The target is the POLO box domain of the kinase PLK4 from Nematostella vectensis.

Target sequence: HVCKMAFVDGVGWSSQLTTGEVWIQYTDGSQIIFHAAAAAIKFTDSTGNVTRYGYADRLPSVIKEKLSHLPAVIKTLAT

Starting nanobody, numbered sequentially along the chain: EVQLLESGGGEVQPGGSLRLSCAASGFTSSDDPMSWYRQAPGKQREWVSVIFPGDRTYYAESVKGRFTISRDNAKNTLYLQMSSLRAEDTAVYYCAKYVEYGETARTYWGQGTLVTVKP

The predicted pose of the binder on its target:
Amino acid sequence: HVCKMAFVDGVGWSSQLTTGEVWIQYTDGSQIIFHAAAAAIKFTDSTGNVTRYGYADRLPSVIKEKLSHLPAVIKTLAT
Amino acid sequence: EVQLLESGGGEVQPGGSLRLSCAASGFTSSDDPMSWYRQAPGKQREWVSVIFPGDRTYYAESVKGRFTISRDNAKNTLYLQMSSLRAEDTAVYYCAKYVEYGETARTYWGQGTLVTVKP
């Protein structure tokens, strides 16, 4: 069992990648990779289409909703 | 490149059982997380179950107690044992595998296998 993986009920699951980024796999099949050093996120939908956002970018509401779970994900990865 | 091939779908009566298989091939680790999703016509794809490294498993509430995810690392195959099937379980079922590549990760999907629970 890899200590850096976490299941987050109602959201999906997450891993800290080997280079430190936070990966979240959501229950709808989409994912986000959060790159703190680049202040950026990479969103991949369930069909494989990729969209990139900087933290200062205006985010679609669905992306804001997914990011709202990040504090809980990070807390779970820390335990 | 990882390739995933689902099989085992078909028609079944309510209360029946099916076992789905997902054969994985290509460069991959047996420790990668794998999961099942499903998509009913006109609906959003929804998560069903996941198996983590060390074979720790989690299930969507709607399938707990009825479905069991497992895998056979020697055969590089993921399974979903479905029992007590209901009409609402009708969907195309997809296998997914999650592969880490340093600073990023990629999800590989199969083409799906259709499960129909007839009234």
């Amino acid at each position: 069992h890899v200590c850096k993986m976490a299941f987050v009920d109602g959201v999906g699951w997450s891993s800290q990648l080997t280079t430190g980024e936070v990966w979240i796999q959501y229950t709808d099949g989409s994912q986000i990779i959060f790159h703190a050093a680049a202040a950026a996120i990479k969103f991949t939908d369930s069909t494989g289409n990729v969209t990139r956002y900087g933290y200062a970018d205006r985010l679609p509401s669905v992306i804001k909703e997914k990011l709202s779970h990040l504090p809980a994900v990070i807390k779970t990865l820390a335990t | 490149e990882v390739q995933l091939l689902e099989s085992g779908g078909g028609e079944v009566q309510p209360g029946g059982s099916l076992r789905l298989s997902c054969a994985a091939s290509g460069f991959t680790s047996s420790d990668d997380p794998m999961s099942w999703y499903r998509q009913a016509p006109g609906k959003q794809r929804e998560w069903v179950s996941v198996i983590f490294p060390g074979d720790r498993t989690y299930y969507a509430e709607s399938v707990k107690g009825r479905f069991t995810i497992s895998r056979d690392n020697a055969k590089n195959t993921l399974y979903l044992q479905m029992s007590s099937l209901r009409a609402e379980d009708t969907a195309v079922y997809y296998c997914a595998k999650y592969v880490e590549y340093g600073e990023t990760a990629r999800t590989y999907w199969g083409q799906g296998t259709l499960v129909t629970v007839k009234p």

Every structure and outcome here comes from prediction, not from measurement.

## Design 1

We begin with three nanobody mutations: Phe52 to Leu and Tyr58 to His in CDR2, and Glu100 to Lys in CDR3. Phe52 rests on target Ala6, Phe7 and Trp13, and Tyr58 on Phe7. Glu100 touches target Leu17 and hydrogen-bonds to the Thr18 backbone.

The combination is predicted to be beneficial and becomes the current lead. Leu52 keeps only target Trp13, His58 stays on Phe7, and Lys100 lies against Leu17 and Trp23. Lysine's long hydrocarbon stem may suit that nonpolar patch, but we cannot credit any one mutation.

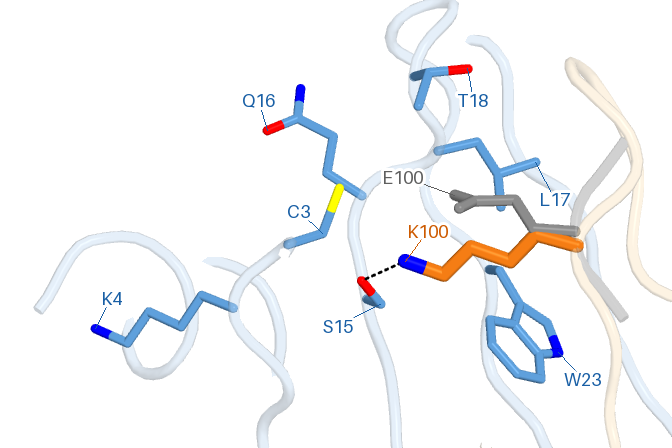
Glu100 to Lys near target Leu17, Thr18 and Trp23, with the old side chain gray, the new one orange and target residues blue. Throughout, dashed lines are the polar contacts of just the one model drawn; a bond that most other predictions lack is treated as absent in the text.

## Design 2

Next come His58 to Thr and, in CDR3, Tyr98 to Glu and Thr107 to Tyr. On the target, His58 touches Phe7, Tyr98 covers Trp13, Trp23 and Gln25, and Thr107 grazes Gln25 and Gln31.

The result is a large predicted loss, with no reliable binding pose. Putting a charge where a ring met two tryptophans is a plausible cause.

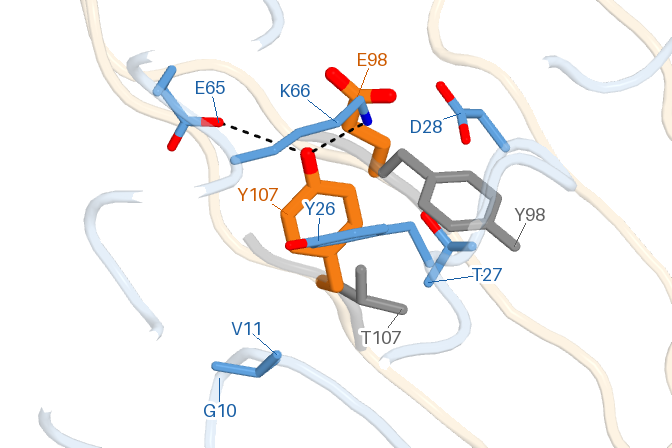
Thr107 to Tyr and Tyr98 to Glu, with the old binder overlaid on the new pose near target Tyr26, Thr27 and Asp28.

## Design 3

Here we have Arg56 to Val, Tyr98 to Ile and Gly102 to Leu. Arg56 in CDR2 hydrogen-bonds to the backbone of target Met5, Tyr98 covers the target's tryptophan pair, and Gly102 skims target Leu17 through Thr19.

This design comes out far behind in the prediction. Val56 loses contact, while Leu102 settles on target Thr18 and Thr19. Ile98 keeps tyrosine's partners but may cover them less well.

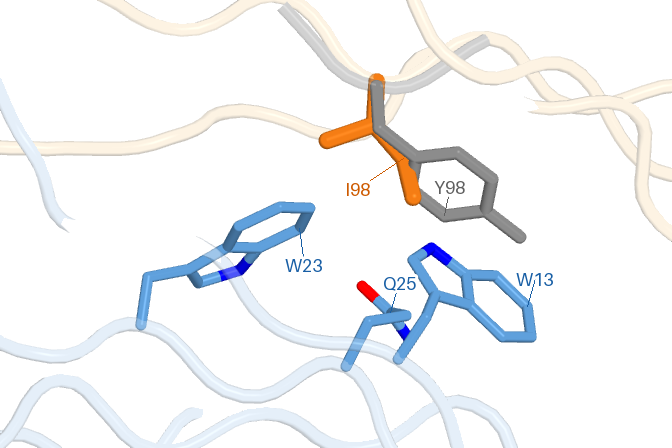
Tyr98 to Ile beside target Trp13, Trp23 and Gln25.

## Design 4

Now consider Pro33 to Phe alone. This CDR1 proline sits against target Met5, Trp13 and Trp23.

The predicted effect is strongly negative. Phe33 keeps those neighbors and adds Gln25, but binder Arg56 loses its hydrogen bond and framework Tyr37 switches backbone partners. The bulky ring probably shifts the binder's seating.

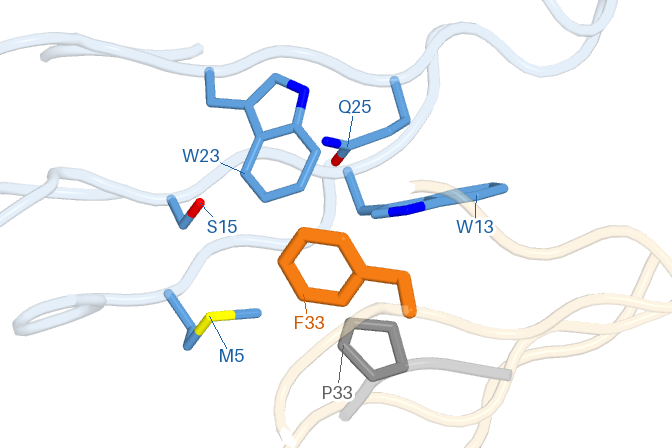
Pro33 to Phe among target Met5, Trp13, Trp23 and Gln25.

## Design 5

This design pairs Tyr98 to Thr with Thr107 to Tyr. Tyr98 spans both target tryptophans, whereas Thr107 only brushes target Gln25 and Gln31.

The pair is predicted to be strongly deleterious. Thr98 hydrogen-bonds to target Gln25 and keeps Trp23 but loses Trp13. Tyr107 lands on target Gln25 and Gly29, where a ring apparently cannot replace the one removed.

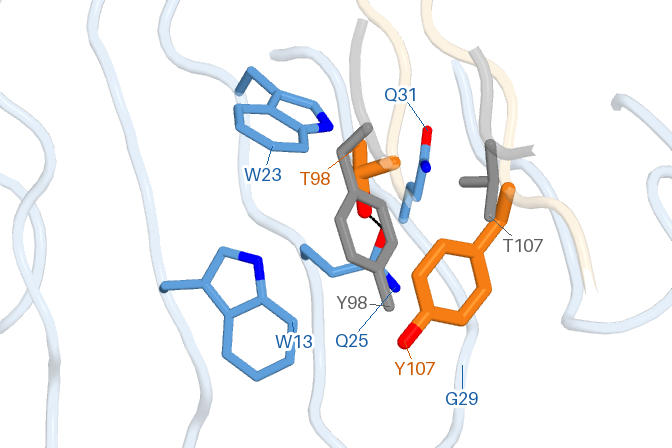
Tyr98 to Thr and Thr107 to Tyr near target Trp13, Trp23, Gln25 and Gly29.

## Design 6

Also in CDR3 are Glu103 to Arg and Thr104 to Ser. Glu103 lies near target Glu21, and Thr104 hydrogen-bonds to target Lys42.

We get a predicted gain and a new current lead. Arg103 touches target Thr19 and forms a salt bridge with Glu21, while Ser104 preserves the hydrogen bond. Turning repulsion into attraction is the likely reason, though the mutations are not separated here.

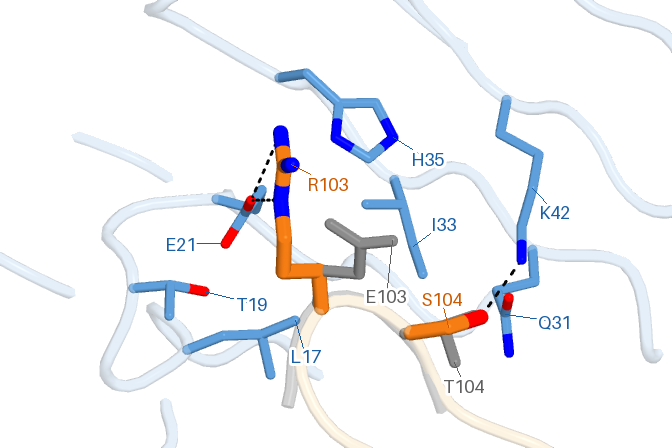
Glu103 to Arg and Thr104 to Ser near target Thr19, Glu21 and Lys42.

## Design 7

Tyr98 to Trp enlarges the ring lying on target Trp13, Trp23 and Gln25.

The predicted loss is large. Trp98 retains both tryptophans and trades target Gln25 for Ser15, while binder Pro33 and Trp47 each lose a tryptophan contact. The bigger ring seems to displace its neighbors.

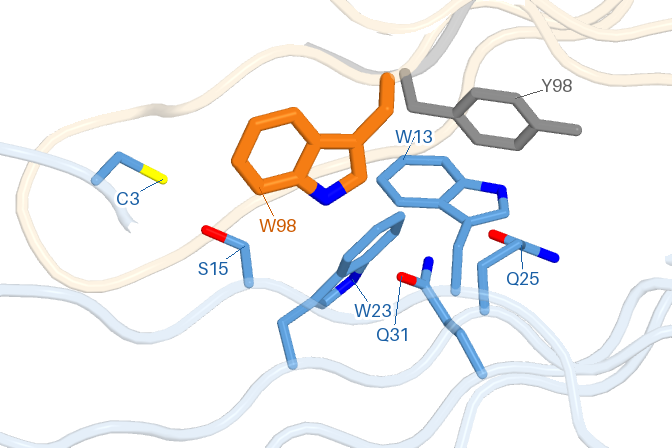
Tyr98 to Trp beside target Trp13, Ser15, Trp23 and Gln25.

## Design 8

Take Lys100 to Phe with Tyr101 to Ile. Lys100 touches target Leu17 and Trp23; Tyr101 has no consistent partner.

In the prediction, this comes out far behind the current lead. Phe100 additionally reaches target Val2, Met5 and Ser15, and Ile101 stays unengaged. Binder Pro33 loses target Trp23, so the extra contacts may come at the expense of the surrounding fit.

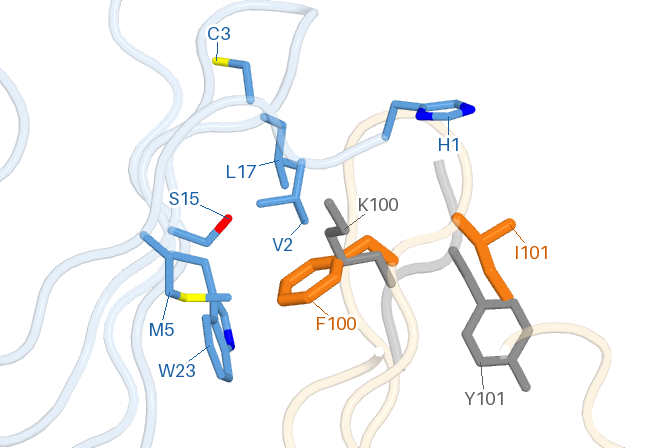
Lys100 to Phe and Tyr101 to Ile near target Val2, Met5, Leu17 and Trp23.

## Design 9

His58 to Met, Lys100 to Thr and Ala105 to Leu arrive together. On the target, His58 meets Phe7, Lys100 meets Leu17 and Trp23, and Ala105 touches Trp23 while its backbone hydrogen-bonds to Gln31.

Their predicted effect is strongly negative. The binder cannot be placed with confidence, leaving no contacts to explain why.

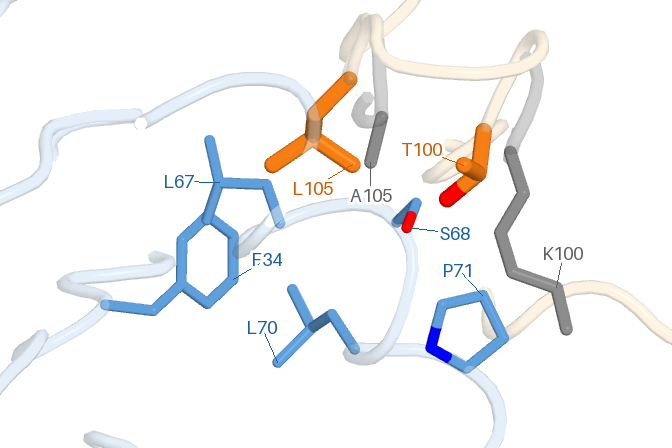
Ala105 to Leu and Lys100 to Thr, with the old binder overlaid on the new pose near target Phe34, Leu67 and Leu70.

## Design 10

Ala105 to Phe extends the methyl group that touches target Trp23 with a ring.

It is predicted to be slightly beneficial and is carried into the current lead. Phe105 spans target Leu17 and Trp23 and keeps its backbone bond to Gln31, while binder Lys100 gives up Trp23. Fuller coverage of this nonpolar patch may explain the small gain.

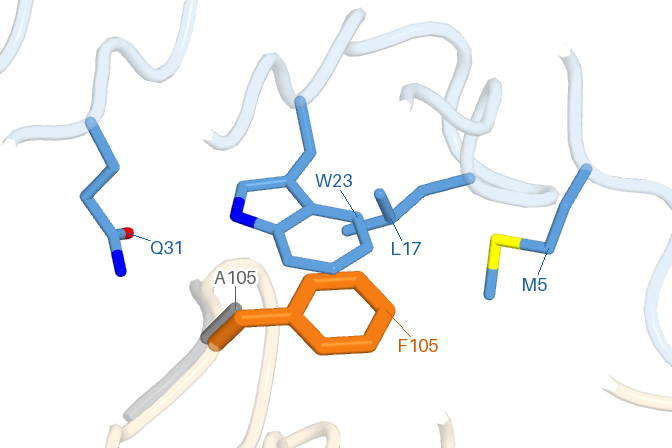
Ala105 to Phe beside target Leu17, Trp23 and Gln31.

## Design 11

Next we have Arg103 to Lys, at the salt bridge to target Glu21, and Phe105 to Leu, over target Leu17 and Trp23.

Together they bring a large predicted loss. Lys103 touches target Thr19 but makes no salt bridge, and Leu105 keeps only target Trp23. Preserving charge and nonpolar character appears insufficient; reach and shape probably matter too.

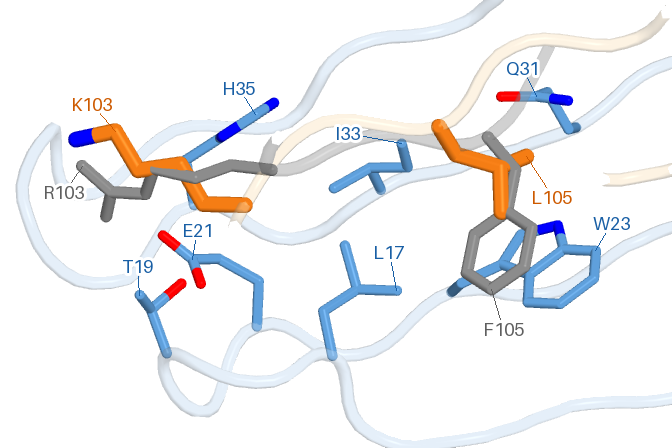
Phe105 to Leu and Arg103 to Lys near target Leu17, Thr19, Glu21 and Trp23.

## Design 12

Arg103 to Met changes only the residue paired with target Glu21.

This mutation is predicted to be deleterious. Methionine still lies against Glu21 but cannot form a salt bridge, and binder Ser104 loses target Ile33 and Lys42. That suggests arginine both supplies attraction and helps position the loop.

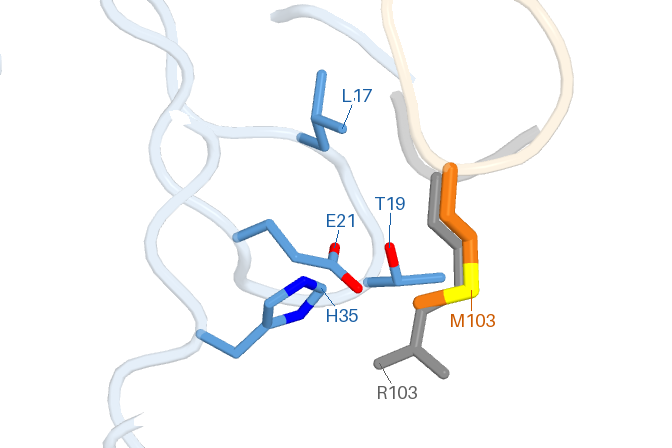
Arg103 to Met beside target Thr19, Glu21 and His35.

## Design 13

Here the mutations are Asp31 to Tyr, His58 to Phe and Arg103 to Tyr. Asp31 in CDR1 makes no lasting contact, His58 touches target Phe7, and Arg103 pairs with target Glu21.

The design falls far behind in the prediction and has no dependable pose. Removing the salt bridge may contribute.

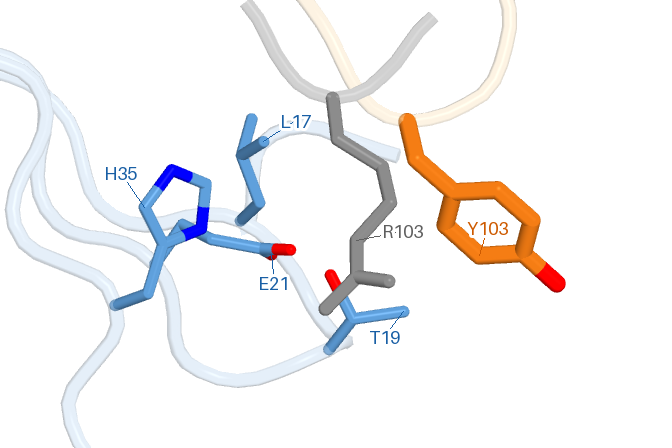
Arg103 to Tyr with target Thr19, Glu21 and His35.

## Design 14

Now come Pro33 to Tyr, His58 back to Tyr, and Lys100 to Met. On the target, Pro33 contacts Met5 and Trp23, His58 contacts Phe7, and Lys100 contacts Leu17.

The set is predicted to be strongly deleterious, and its placement is uncertain. Given the result with Phe33, a large ring at that position is a reasonable suspect.

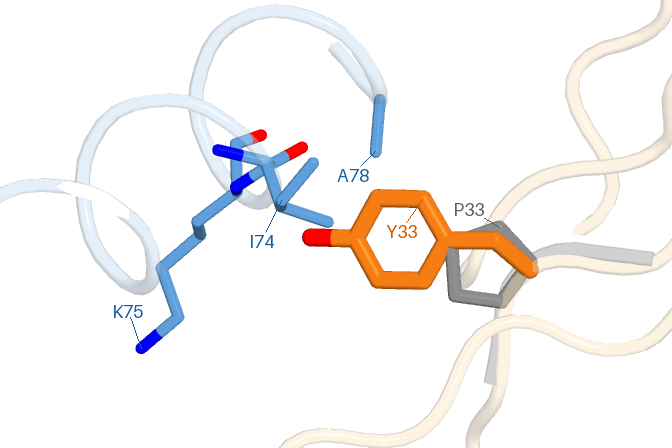
Pro33 to Tyr, with the old binder overlaid on the new pose near target Ile74, Lys75 and Ala78.

## Design 15

Asp31 to Asn accompanies the reversion Phe105 to Ala. Asp31 has no regular partner, while Phe105 covers target Leu17 and Trp23.

The predicted effect is negative. Asn31 remains unengaged, and Ala105 keeps target Trp23 and the backbone bond to Gln31 but cannot reach Leu17. This fits the idea that the ring adds useful packing.

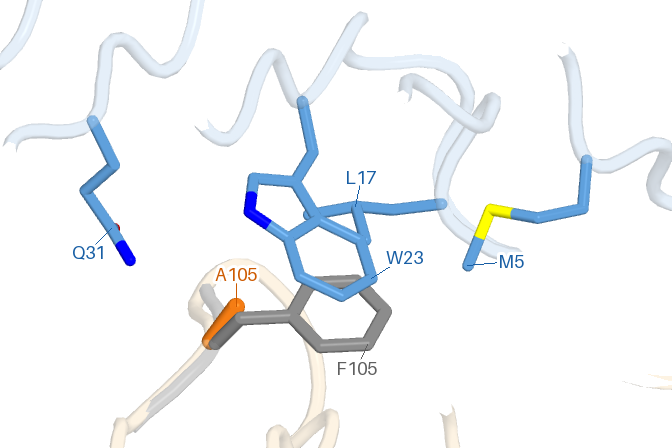
Phe105 to Ala beside target Leu17, Trp23 and Gln31.

## Design 16

Consider Arg56 to Leu, Arg103 to Gly and Phe105 to Gly. On the target, Arg56 engages Met5, Arg103 engages Glu21, and Phe105 meets Leu17, Trp23 and Gln31.

A large predicted loss follows, without a trustworthy pose. The glycines remove two interacting side chains and may also make CDR3 too flexible.

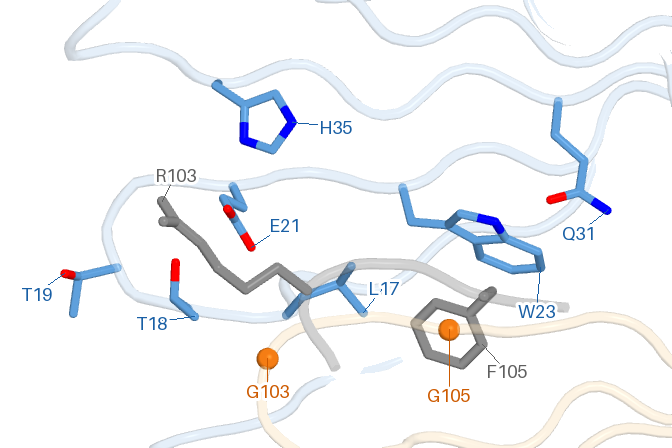
Arg103 to Gly and Phe105 to Gly with target Leu17, Glu21 and Trp23.

## Design 17

This design combines His58 to Phe, Arg103 to Asp and Thr107 to Ala. His58 rests on target Phe7, Arg103 pairs with target Glu21, and Thr107 lightly contacts target Gln25 and Gln31.

It comes out far behind the current lead in the prediction. Phe58 stays on Phe7, Ala107 makes no consistent contact, and Asp103 puts a negative charge beside Glu21. Repulsion probably accounts for part of the loss.

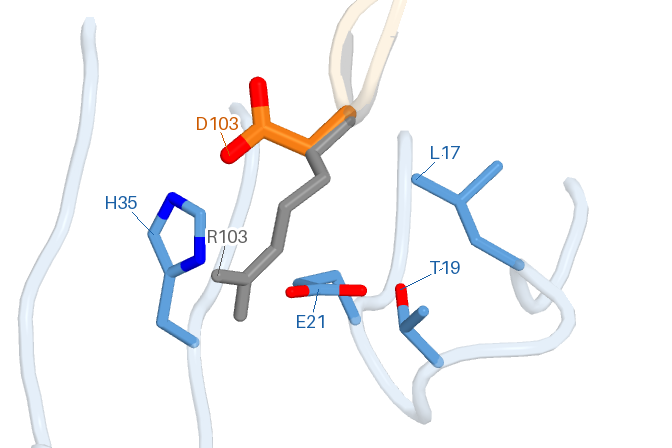
Arg103 to Asp beside target Thr19, Glu21 and His35.

## What the predictions favor

The best overall is design 10, which comes out far ahead of the start and has a confidently predicted interface. It carries Phe52 to Leu, Tyr58 to His, Glu100 to Lys, Glu103 to Arg, Thr104 to Ser and Ala105 to Phe.

Final sequence: EVQLLESGGGEVQPGGSLRLSCAASGFTSSDDPMSWYRQAPGKQREWVSVILPGDRTHYAESVKGRFTISRDNAKNTLYLQMSSLRAEDTAVYYCAKYVKYGRSFRTYWGQGTLVTVKP

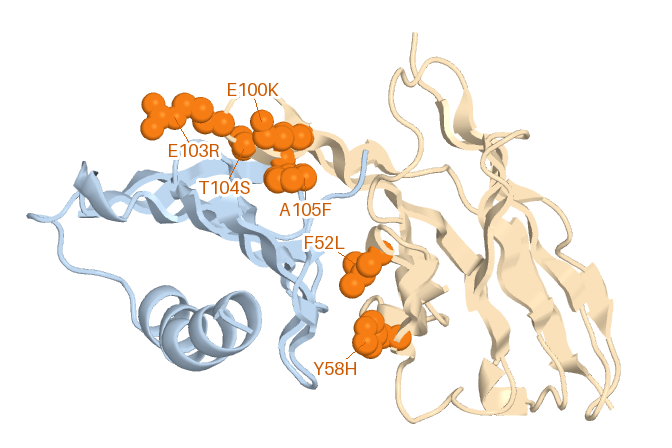
The final complex, with the target pale blue, the binder pale orange and side chains that differ from the start as orange spheres.

So what does this target want? The predictions favor closely fitted packing over its Trp13 and Trp23, with tyrosine at binder position 98 and a compact proline at 33. Binder Trp47 and Val50 cover target Phe7 and Trp13, while binder Tyr37 and Arg56 hydrogen-bond to the target backbone. Binder Leu52, His58 and Lys100 are favored as a set, their separate contributions unresolved.

Further along CDR3, the predictions favor arginine at 103 opposite target Glu21, a small hydroxyl side chain at 104 facing target Lys42 and, modestly, phenylalanine at 105 over target Leu17 and Trp23. They argue against an acid at 103, a large ring at 33, and each replacement tried for Tyr98, even where the new side chain touches just as much of the target.